# Side-chain changes in a minibinder against a pentapeptide repeat protein

The target is a pentapeptide repeat-containing protein from Rhodobacterales.

Target sequence: MTPMSPQELRAALTAPFVPGEALDLRARRITGALDLSGQSLCGFDLTGSVFEGRVTLAGATCLGLTWFRDCVFEQGLDGGGAVFGHDLRCDGAEFRGDACLRGAEMRGTCVLDAAVLRQETDLAGAEILSSFSCAATRFHGPVDLAGATLLGGLWAEGAIFQSGVNASDAEVYGRTWLRRITGADDRGGSCHASLMEQITPYGYMWT

Starting minibinder: GNVTKEDIVKMVREFLAEHFSPEDFKDEDNWRRIVRRIAEFLVKILDVDYTEDEVEEIVDTTVKEELEEAAKQ

Here is the predicted structure of the unmutated complex.
């Protein structure tokens, strides 16, 4: 796995955006804290990379491809208030610290399919034009979706919520898949029932 | 901006096909809310020369056209 300093990565990601292009930055080991706060980022594919330090995208604008597939965030990710012009793909990723996307705006799908989130996951107030997809995702820590808007639906089939989910005032509009959701107590479907009670559904639901 | 009415219609059609079905629009309150929220998002993210009300009307018309096309199939 190729080592890369956070300064080198920041310089690459803040290069001018070119539509239809994405930097091939797969399988990198980022050797320190990466601060991209408030920056405009070009398109990138960081699939399979490891972030040894905290990654901060707070208030950043991700103009292109934003792929963190199969990444490891050893100290977590702070993307509060960030704007993602396309899909945010974190499928298969492991977050060893908190994952914060509070108040983020996603103009595509937020994908956490098969990811493992070991600490808090915060999507409170996030606005997702397409879906929030967390199929088969394992959430060890608490999940906050309070007040989020999921215009394309919630795709959570097989997700595991070990420490609960707060979805108070969350609005879910598109096709929604909640089958096989489990919690710490998987008898009686209490996590599934709790989530159903909290969301305000405006679209078709598969329960 | 360069975003035309035709661009909006195309984006809405693609979004509806991916995330909704005709059943989602049978409840009038859901229908109105979906249309309004789509319009709000489009005005927020696109550089359009339309008001939010004008975009909402475009979205509403597009939904009606898509439902009519679906009924023919």
């Amino acid at each position: 796995m190729t080592p890369m300093s956070p300064q080198e990565l920041r310089a690459a990601l803040t290069a001018p955006f070119v539509p239809g292009e994405a930097l091939d930055l797969r399988a990198r080991r980022i050797t320190g804290a990466l601060d991209l706060s408030g920056q405009s980022l070009c398109g990138f594919d960081l699939t399979g990379s490891v972030f040894e330090g905290r990654v901060t995208l707070a208030g950043a604008t991700c103009l292109g491809l934003t792929w963190f597939r199969d990444c490891v965030f050893e100290q977590g990710l702070d993307g509060g208030g960030a704007v993602f012009g396309h899909d945010l793909r974190c499928d298969g990723a492991e977050f060893r610290g908190d994952a914060c996307l509070r108040g983020a705006e996603m103009r595509g799908t937020c994908v956490l399919d098969a990811a493992v989130l070991r600490q808090e996951t915060d999507l409170a107030g996030a606005e997702i034009l397409s879906s929030f997809s967390c199929a088969a995702t394992r959430f060890h820590g608490p999940v906050d979706l309070a007040g989020a808007t999921l215009l394309g639906g919630l795709w959570a089939e097989g997700a595991i919520f070990q420490s609960g989910v707060n979805a108070s005032d969350a609005e879910v509009y598109g096709r929604t898949w909640l089958r096989r959701i489990t919690g710490a107590d998987d008898r009686g479907g209490s996590c599934h029932a709790s989530l159903m009670e909290q969301i305000t559904p405006y679209g078709y639901m598969w329960t | 901006g360069n975003v035309t009415k035709e661009d909006i219609v195309k984006m809405v059609r693609e979004f509806l096909a991916e995330h909704f079905s005709p059943e989602d629009f049978k409840d009038e309150d859901n229908w109105r809310r979906i249309v309004r929220r789509i319009a709000e998002f489009l005005v927020k993210i696109l550089d359009v020369d339309y008001t939010e009300d004008e975009v909402e009307e475009i979205v509403d018309t597009t939904v009606k056209e898509e439902l009519e096309e679906a009924a023919k199939q």

All structures and effects described here are computed predictions, not measurements.

## Design 1: lysine 44 to histidine, isoleucine 45 to lysine

In the binder's third helix, Lys44 forms salt bridges with target Glu105 and Glu127, while Ile45 rests against target Arg107. The predicted effect of replacing both is negative, and the starting design remains the incumbent.

The variant cannot be placed reliably on the target. Mostly neutral histidine probably weakens the salt bridges, and lysine may repel Arg107.

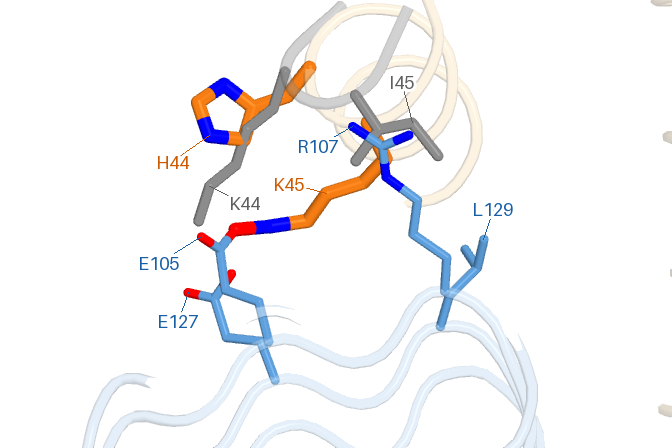
Lysine 44 to histidine and isoleucine 45 to lysine, with old side chains gray, new ones orange, and target Glu105, Arg107 and Glu127 blue. Each close-up shows one of several predicted models, with close polar atoms joined by dashes; some don't hold up in repeat predictions, and the text doesn't count them.

## Design 2: serine 21 to glutamate, aspartate 24 to glutamine

Binder loop residue Ser21 only grazes target Arg175. Asp24, in the second helix, contacts target Gly203 and hydrogen-bonds to the Tyr204 backbone. The pair of changes has a positive predicted effect, giving a new incumbent.

Glu21 forms a salt bridge with Arg175 and lies against target Tyr204 and Trp206, while Gln24 hydrogen-bonds to the target backbone at Tyr173 and Tyr202. Either the charge pairing or the longer amide could explain the gain.

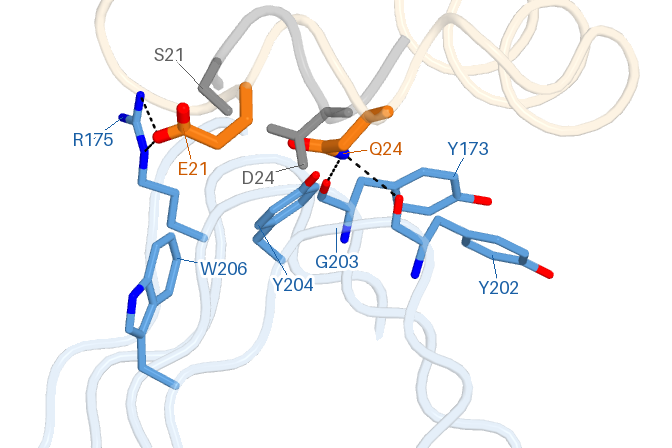
Serine 21 to glutamate and aspartate 24 to glutamine, with target Tyr173, Arg175, Tyr202 and Tyr204.

## Design 3: histidine 19 to asparagine, glutamine 24 to aspartate

His19, in the binder's first helix, hydrogen-bonds to target Ser130 and the Gly152 backbone; Gln24 holds its backbone bonds. Here the predicted effect is negative.

Asn19 bonds to target Ser130 and Ser131, and Asp24 turns to target Arg175. That arginine loses its salt bridge with binder Glu21 and its bonds to the backbone of binder Glu18 and Phe20, a rearrangement that may be costly.

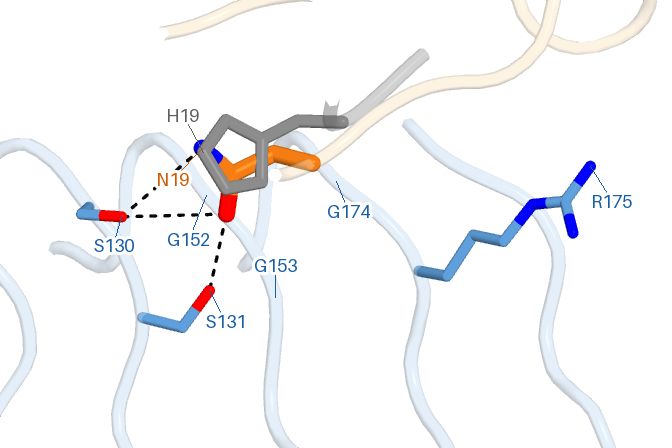
Histidine 19 to asparagine, with target Ser130, Ser131, Gly152 and Arg175.

## Design 4: glutamine 24 to arginine, arginine 37 to leucine

Binder Gln24 bonds to the target backbone, while third-helix Arg37 hydrogen-bonds to target Thr149 and lies across Leu151 and Tyr173. Changing them has a strongly negative predicted effect.

No dependable binding mode emerges. Arginine may fit poorly at 24, or leucine may lack the reach and polar tip useful at 37.

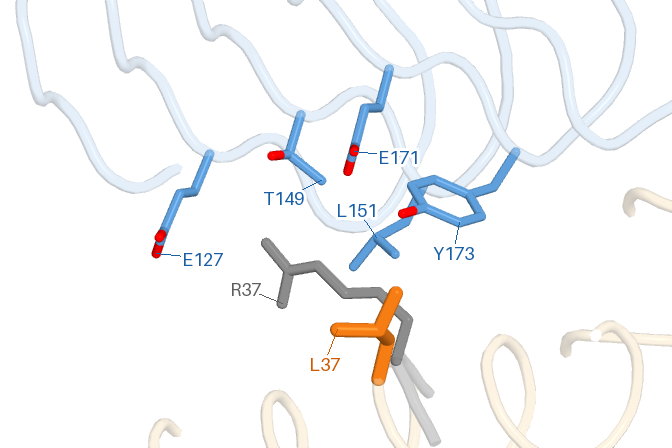
Arginine 37 to leucine, with target Thr149, Leu151, Glu171 and Tyr173.

## Design 5: histidine 19 to leucine

Binder His19, hydrogen-bonded to target Ser130 and Gly152, is changed alone. The predicted effect is strongly negative.

The binder's placement becomes uncertain. Leucine's side chain cannot form hydrogen bonds, so it probably leaves the serine hydroxyl and nearby backbone without a partner.

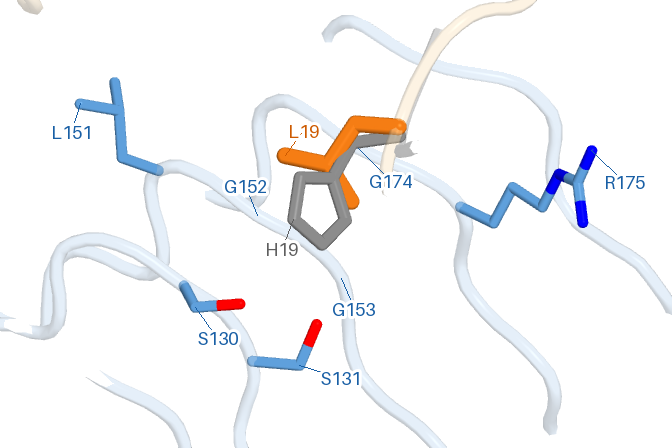
Histidine 19 to leucine, with target Ser130, Ser131 and Gly152.

## Design 6: isoleucine 38 to phenylalanine, phenylalanine 41 to leucine

Both third-helix residues touch target Leu151, and Phe41 also covers target Glu127, Ile128 and Leu129. Against the incumbent, the predicted effect is negative.

Phe38 keeps the Leu151 contact, but Leu41 no longer reaches Ile128. Farther away, binder Gln24 and Asn30 lose bonds to the target backbone at Tyr173 and Tyr202, respectively, which may contribute.

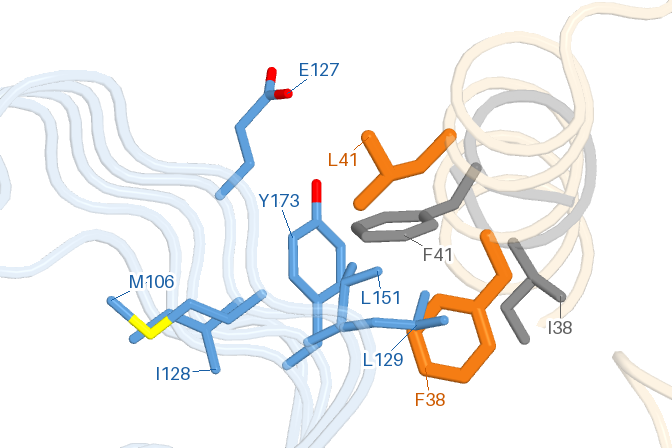
Isoleucine 38 to phenylalanine and phenylalanine 41 to leucine, with target Ile128, Leu129 and Leu151.

## Design 7: phenylalanine 15 to histidine, arginine 37 to lysine

First-helix Phe15 sits against target Leu129, Leu151 and Gly152, and binder Arg37 bonds to target Thr149. The predicted effect is positive, and both changes enter the incumbent.

His15 stays against Leu151 and adds a hydrogen bond to its backbone. Lys37 gives up Thr149 but still lies on target Leu151 and Tyr173. A ring that also bonds to exposed backbone plausibly helps, although neither change is tested alone.

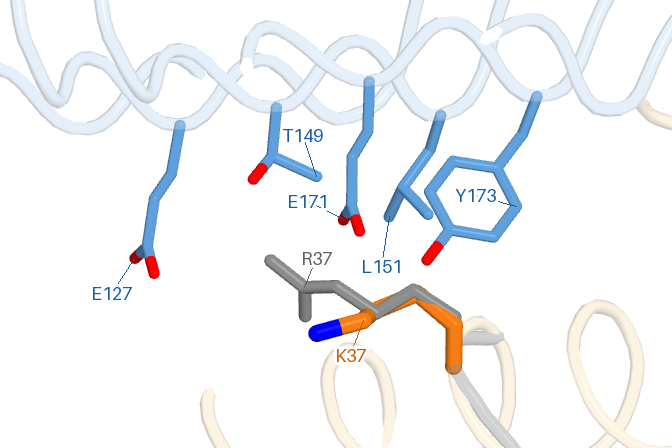
Arginine 37 to lysine, with target Thr149, Leu151 and Tyr173.

## Design 8: histidine 19 to glutamine, glutamine 24 to phenylalanine

Binder His19 now bonds to target Ser130 and Ser131, and Gln24 to the target backbone at Tyr173 and Tyr202. Replacing them yields a large negative predicted effect.

Gln19 leaves the serines for target Trp155. Phe24 lies against target Gly174, Gly203 and Tyr204 without hydrogen bonding. These contacts apparently cannot replace the polar network.

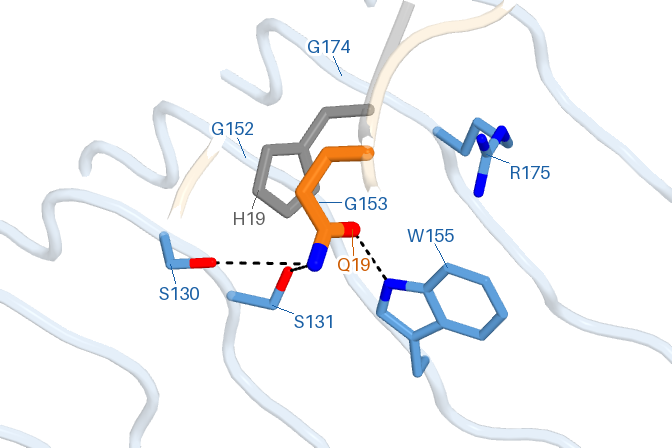
Histidine 19 to glutamine, with target Ser130, Ser131 and Trp155.

## Design 9: glutamate 18 to histidine, isoleucine 34 to phenylalanine

First-helix Glu18 bonds through its backbone to target Arg175, and third-helix Ile34 touches target Tyr173. For this design the predicted effect is strongly negative.

No reliable complex is predicted. Phenylalanine may crowd Tyr173, or removing a negative charge near Arg175 may hurt.

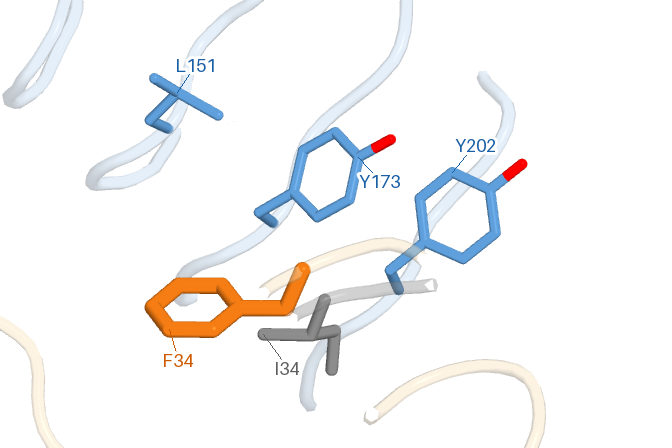
Isoleucine 34 to phenylalanine, with target Leu151, Tyr173 and Tyr202.

## Design 10: glutamate 18 to tyrosine, phenylalanine 20 to serine

Both binder residues offer their backbone to target Arg175, and Phe20, in the loop, covers target Tyr173 and Gly174. Together the changes have a strongly negative predicted effect.

The binder finds no well-defined position. Serine cannot fill the ring's space, a plausible cause, though Tyr18 may share responsibility.

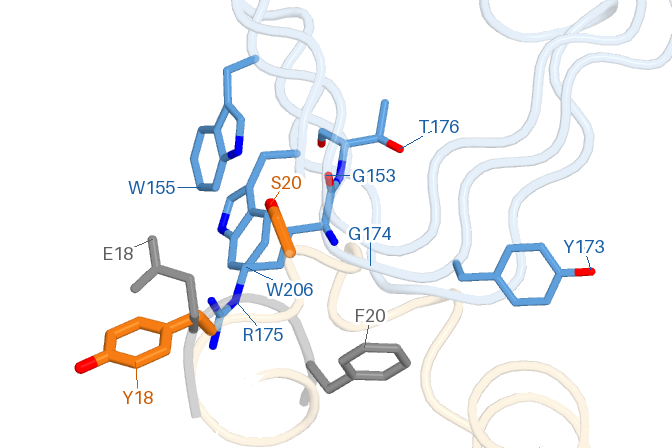
Glutamate 18 to tyrosine and phenylalanine 20 to serine, overlaid on the earlier design's pose, with target Tyr173, Gly174 and Arg175.

## Design 11: histidine 15 to serine, alanine 17 to arginine

In the binder's first helix, His15 touches and bonds to target Leu151, while Ala17 just brushes target Arg175. The predicted effect is negative, and large.

Ser15 only skims target Leu129, Arg17 finds no lasting partner, and binder His19 loses its bond to target Ser130. Serine is probably too short to reach Leu151.

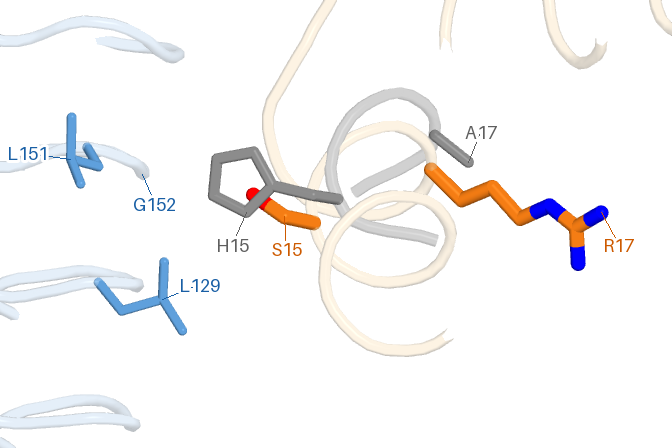
Histidine 15 to serine and alanine 17 to arginine, with target Leu129, Leu151 and Gly152.

## Design 12: glutamate 21 to lysine, glutamine 24 to alanine

Binder Glu21 pairs with target Arg175, and Gln24 bonds to the target backbone. A strongly negative predicted effect follows their replacement.

Lys21 makes no stable contact, and Ala24 scarcely reaches target Gly152. The binder shifts, losing hydrogen bonds to target Leu151 and Arg175. Charge reversal and loss of the amide could each loosen this region.

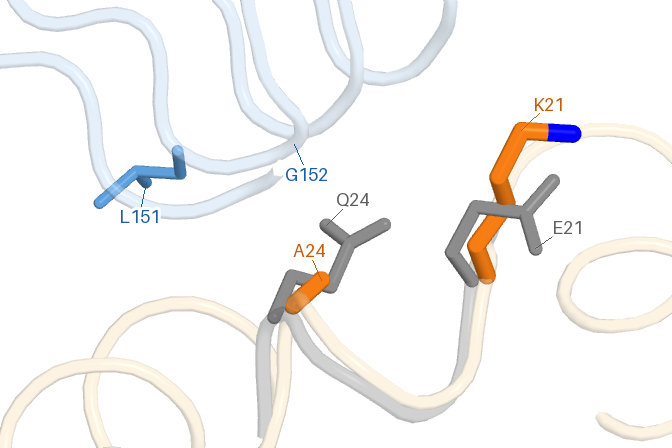
Glutamate 21 to lysine and glutamine 24 to alanine, with the old binder overlaid on the new pose beside target Leu151 and Gly152.

## Design 13: isoleucine 45 to methionine

Binder Ile45 touches only target Arg107. This single change has a positive predicted effect and joins the incumbent.

Met45 spreads across target Glu105, Arg107, Glu127 and Leu129, and its backbone bonds to Arg107. The longer, flexible chain likely reaches surface that branched isoleucine cannot.

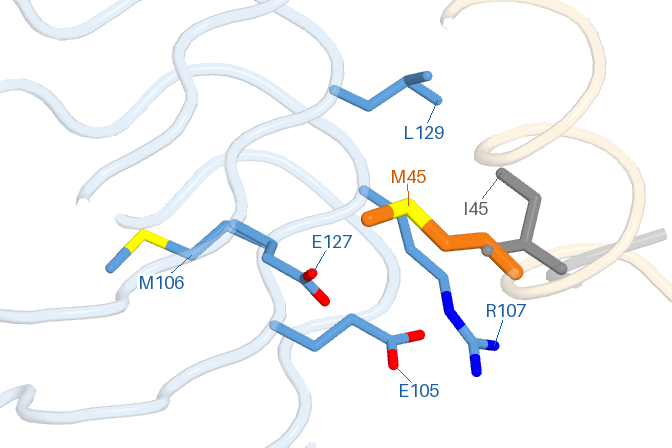
Isoleucine 45 to methionine, with target Glu105, Arg107, Glu127 and Leu129.

## Design 14: phenylalanine 41 to leucine

Binder Phe41 now covers target Glu127, Leu129, Thr149 and Leu151. The predicted effect is roughly neutral, so the incumbent keeps phenylalanine.

Leu41 retains Leu129 and Leu151, suggesting that hydrophobic contact with these leucines matters more than aromaticity.

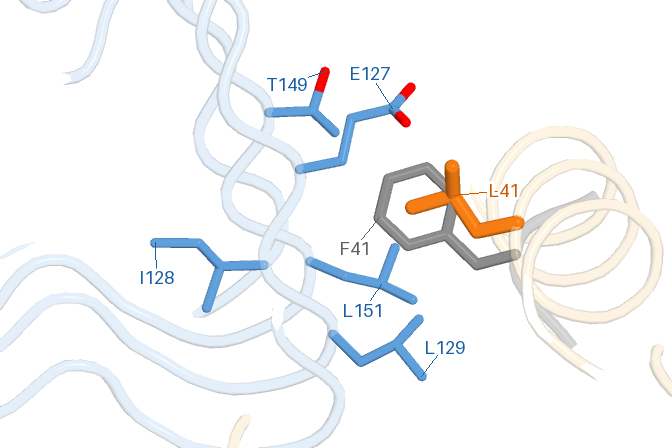
Phenylalanine 41 to leucine, with target Glu127, Leu129, Thr149 and Leu151.

## Design 15: proline 22 to leucine, isoleucine 38 to phenylalanine

Second-helix Pro22 has no persistent target contact, while binder Ile38 touches target Leu151. The predicted effect is positive, making this design the incumbent.

Leu22 likewise lacks a partner, and Phe38 stays on Leu151. Binder Phe41 gains target Ile128, while binder Met45 loses target Leu129. These contacts do not clearly explain the gain. Given design 6, the value of Phe38 may depend on its neighbors, or Leu22 may be responsible.

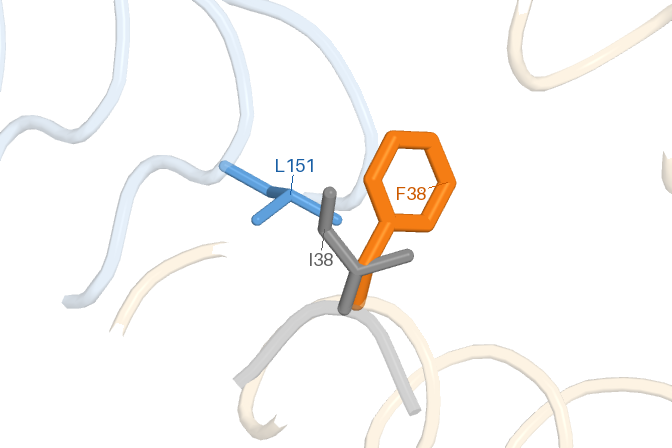
Isoleucine 38 to phenylalanine, with target Leu151.

## What the predictions favor

Design 15 is the best overall, with a confidently modelled interface and a strongly positive predicted effect relative to the start. It carries the changes from designs 2, 7, 13 and 15.

Final sequence: GNVTKEDIVKMVREHLAEHFELEQFKDEDNWRRIVRKFAEFLVKMLDVDYTEDEVEEIVDTTVKEELEEAAKQ

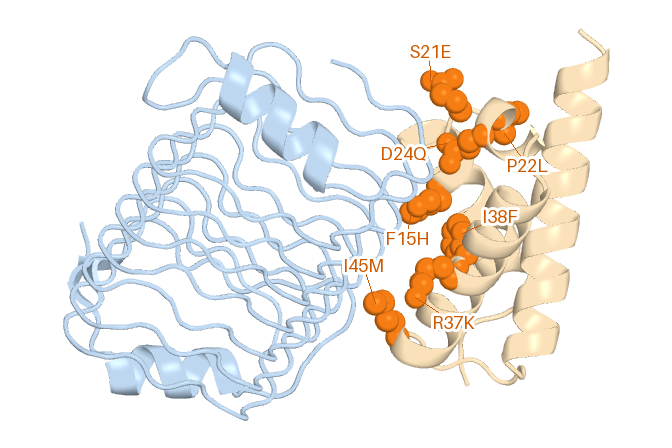
The final complex, with the target pale blue, the binder pale orange and side chains that differ from the start as orange spheres.

The predictions favor a binder that supplies polar partners to the target's loops. Histidine suits position 19, beside target Ser130 and Ser131, and position 15, at the backbone of target Leu151. Glutamate at 21 pairs with target Arg175, and glutamine at 24 bonds to the backbone of target Tyr173 and Tyr202. Of these, only position 19 is tested alone.

Around them, the favored packing comes from binder Phe20, Ile34 and Lys37 on target Tyr173, hydrophobic residues at 38 and 41 on target Leu151, and flexible methionine at 45. Binder Lys44 complements target Glu127.

The predictions argue most directly against leucine at 19. Paired changes also caution against other replacements for His19 or Gln24, serine at 15 or 20, lysine at 21 or 45 near the target's arginines, a bulky ring at 34, and loss of positive charge at 37 or 44.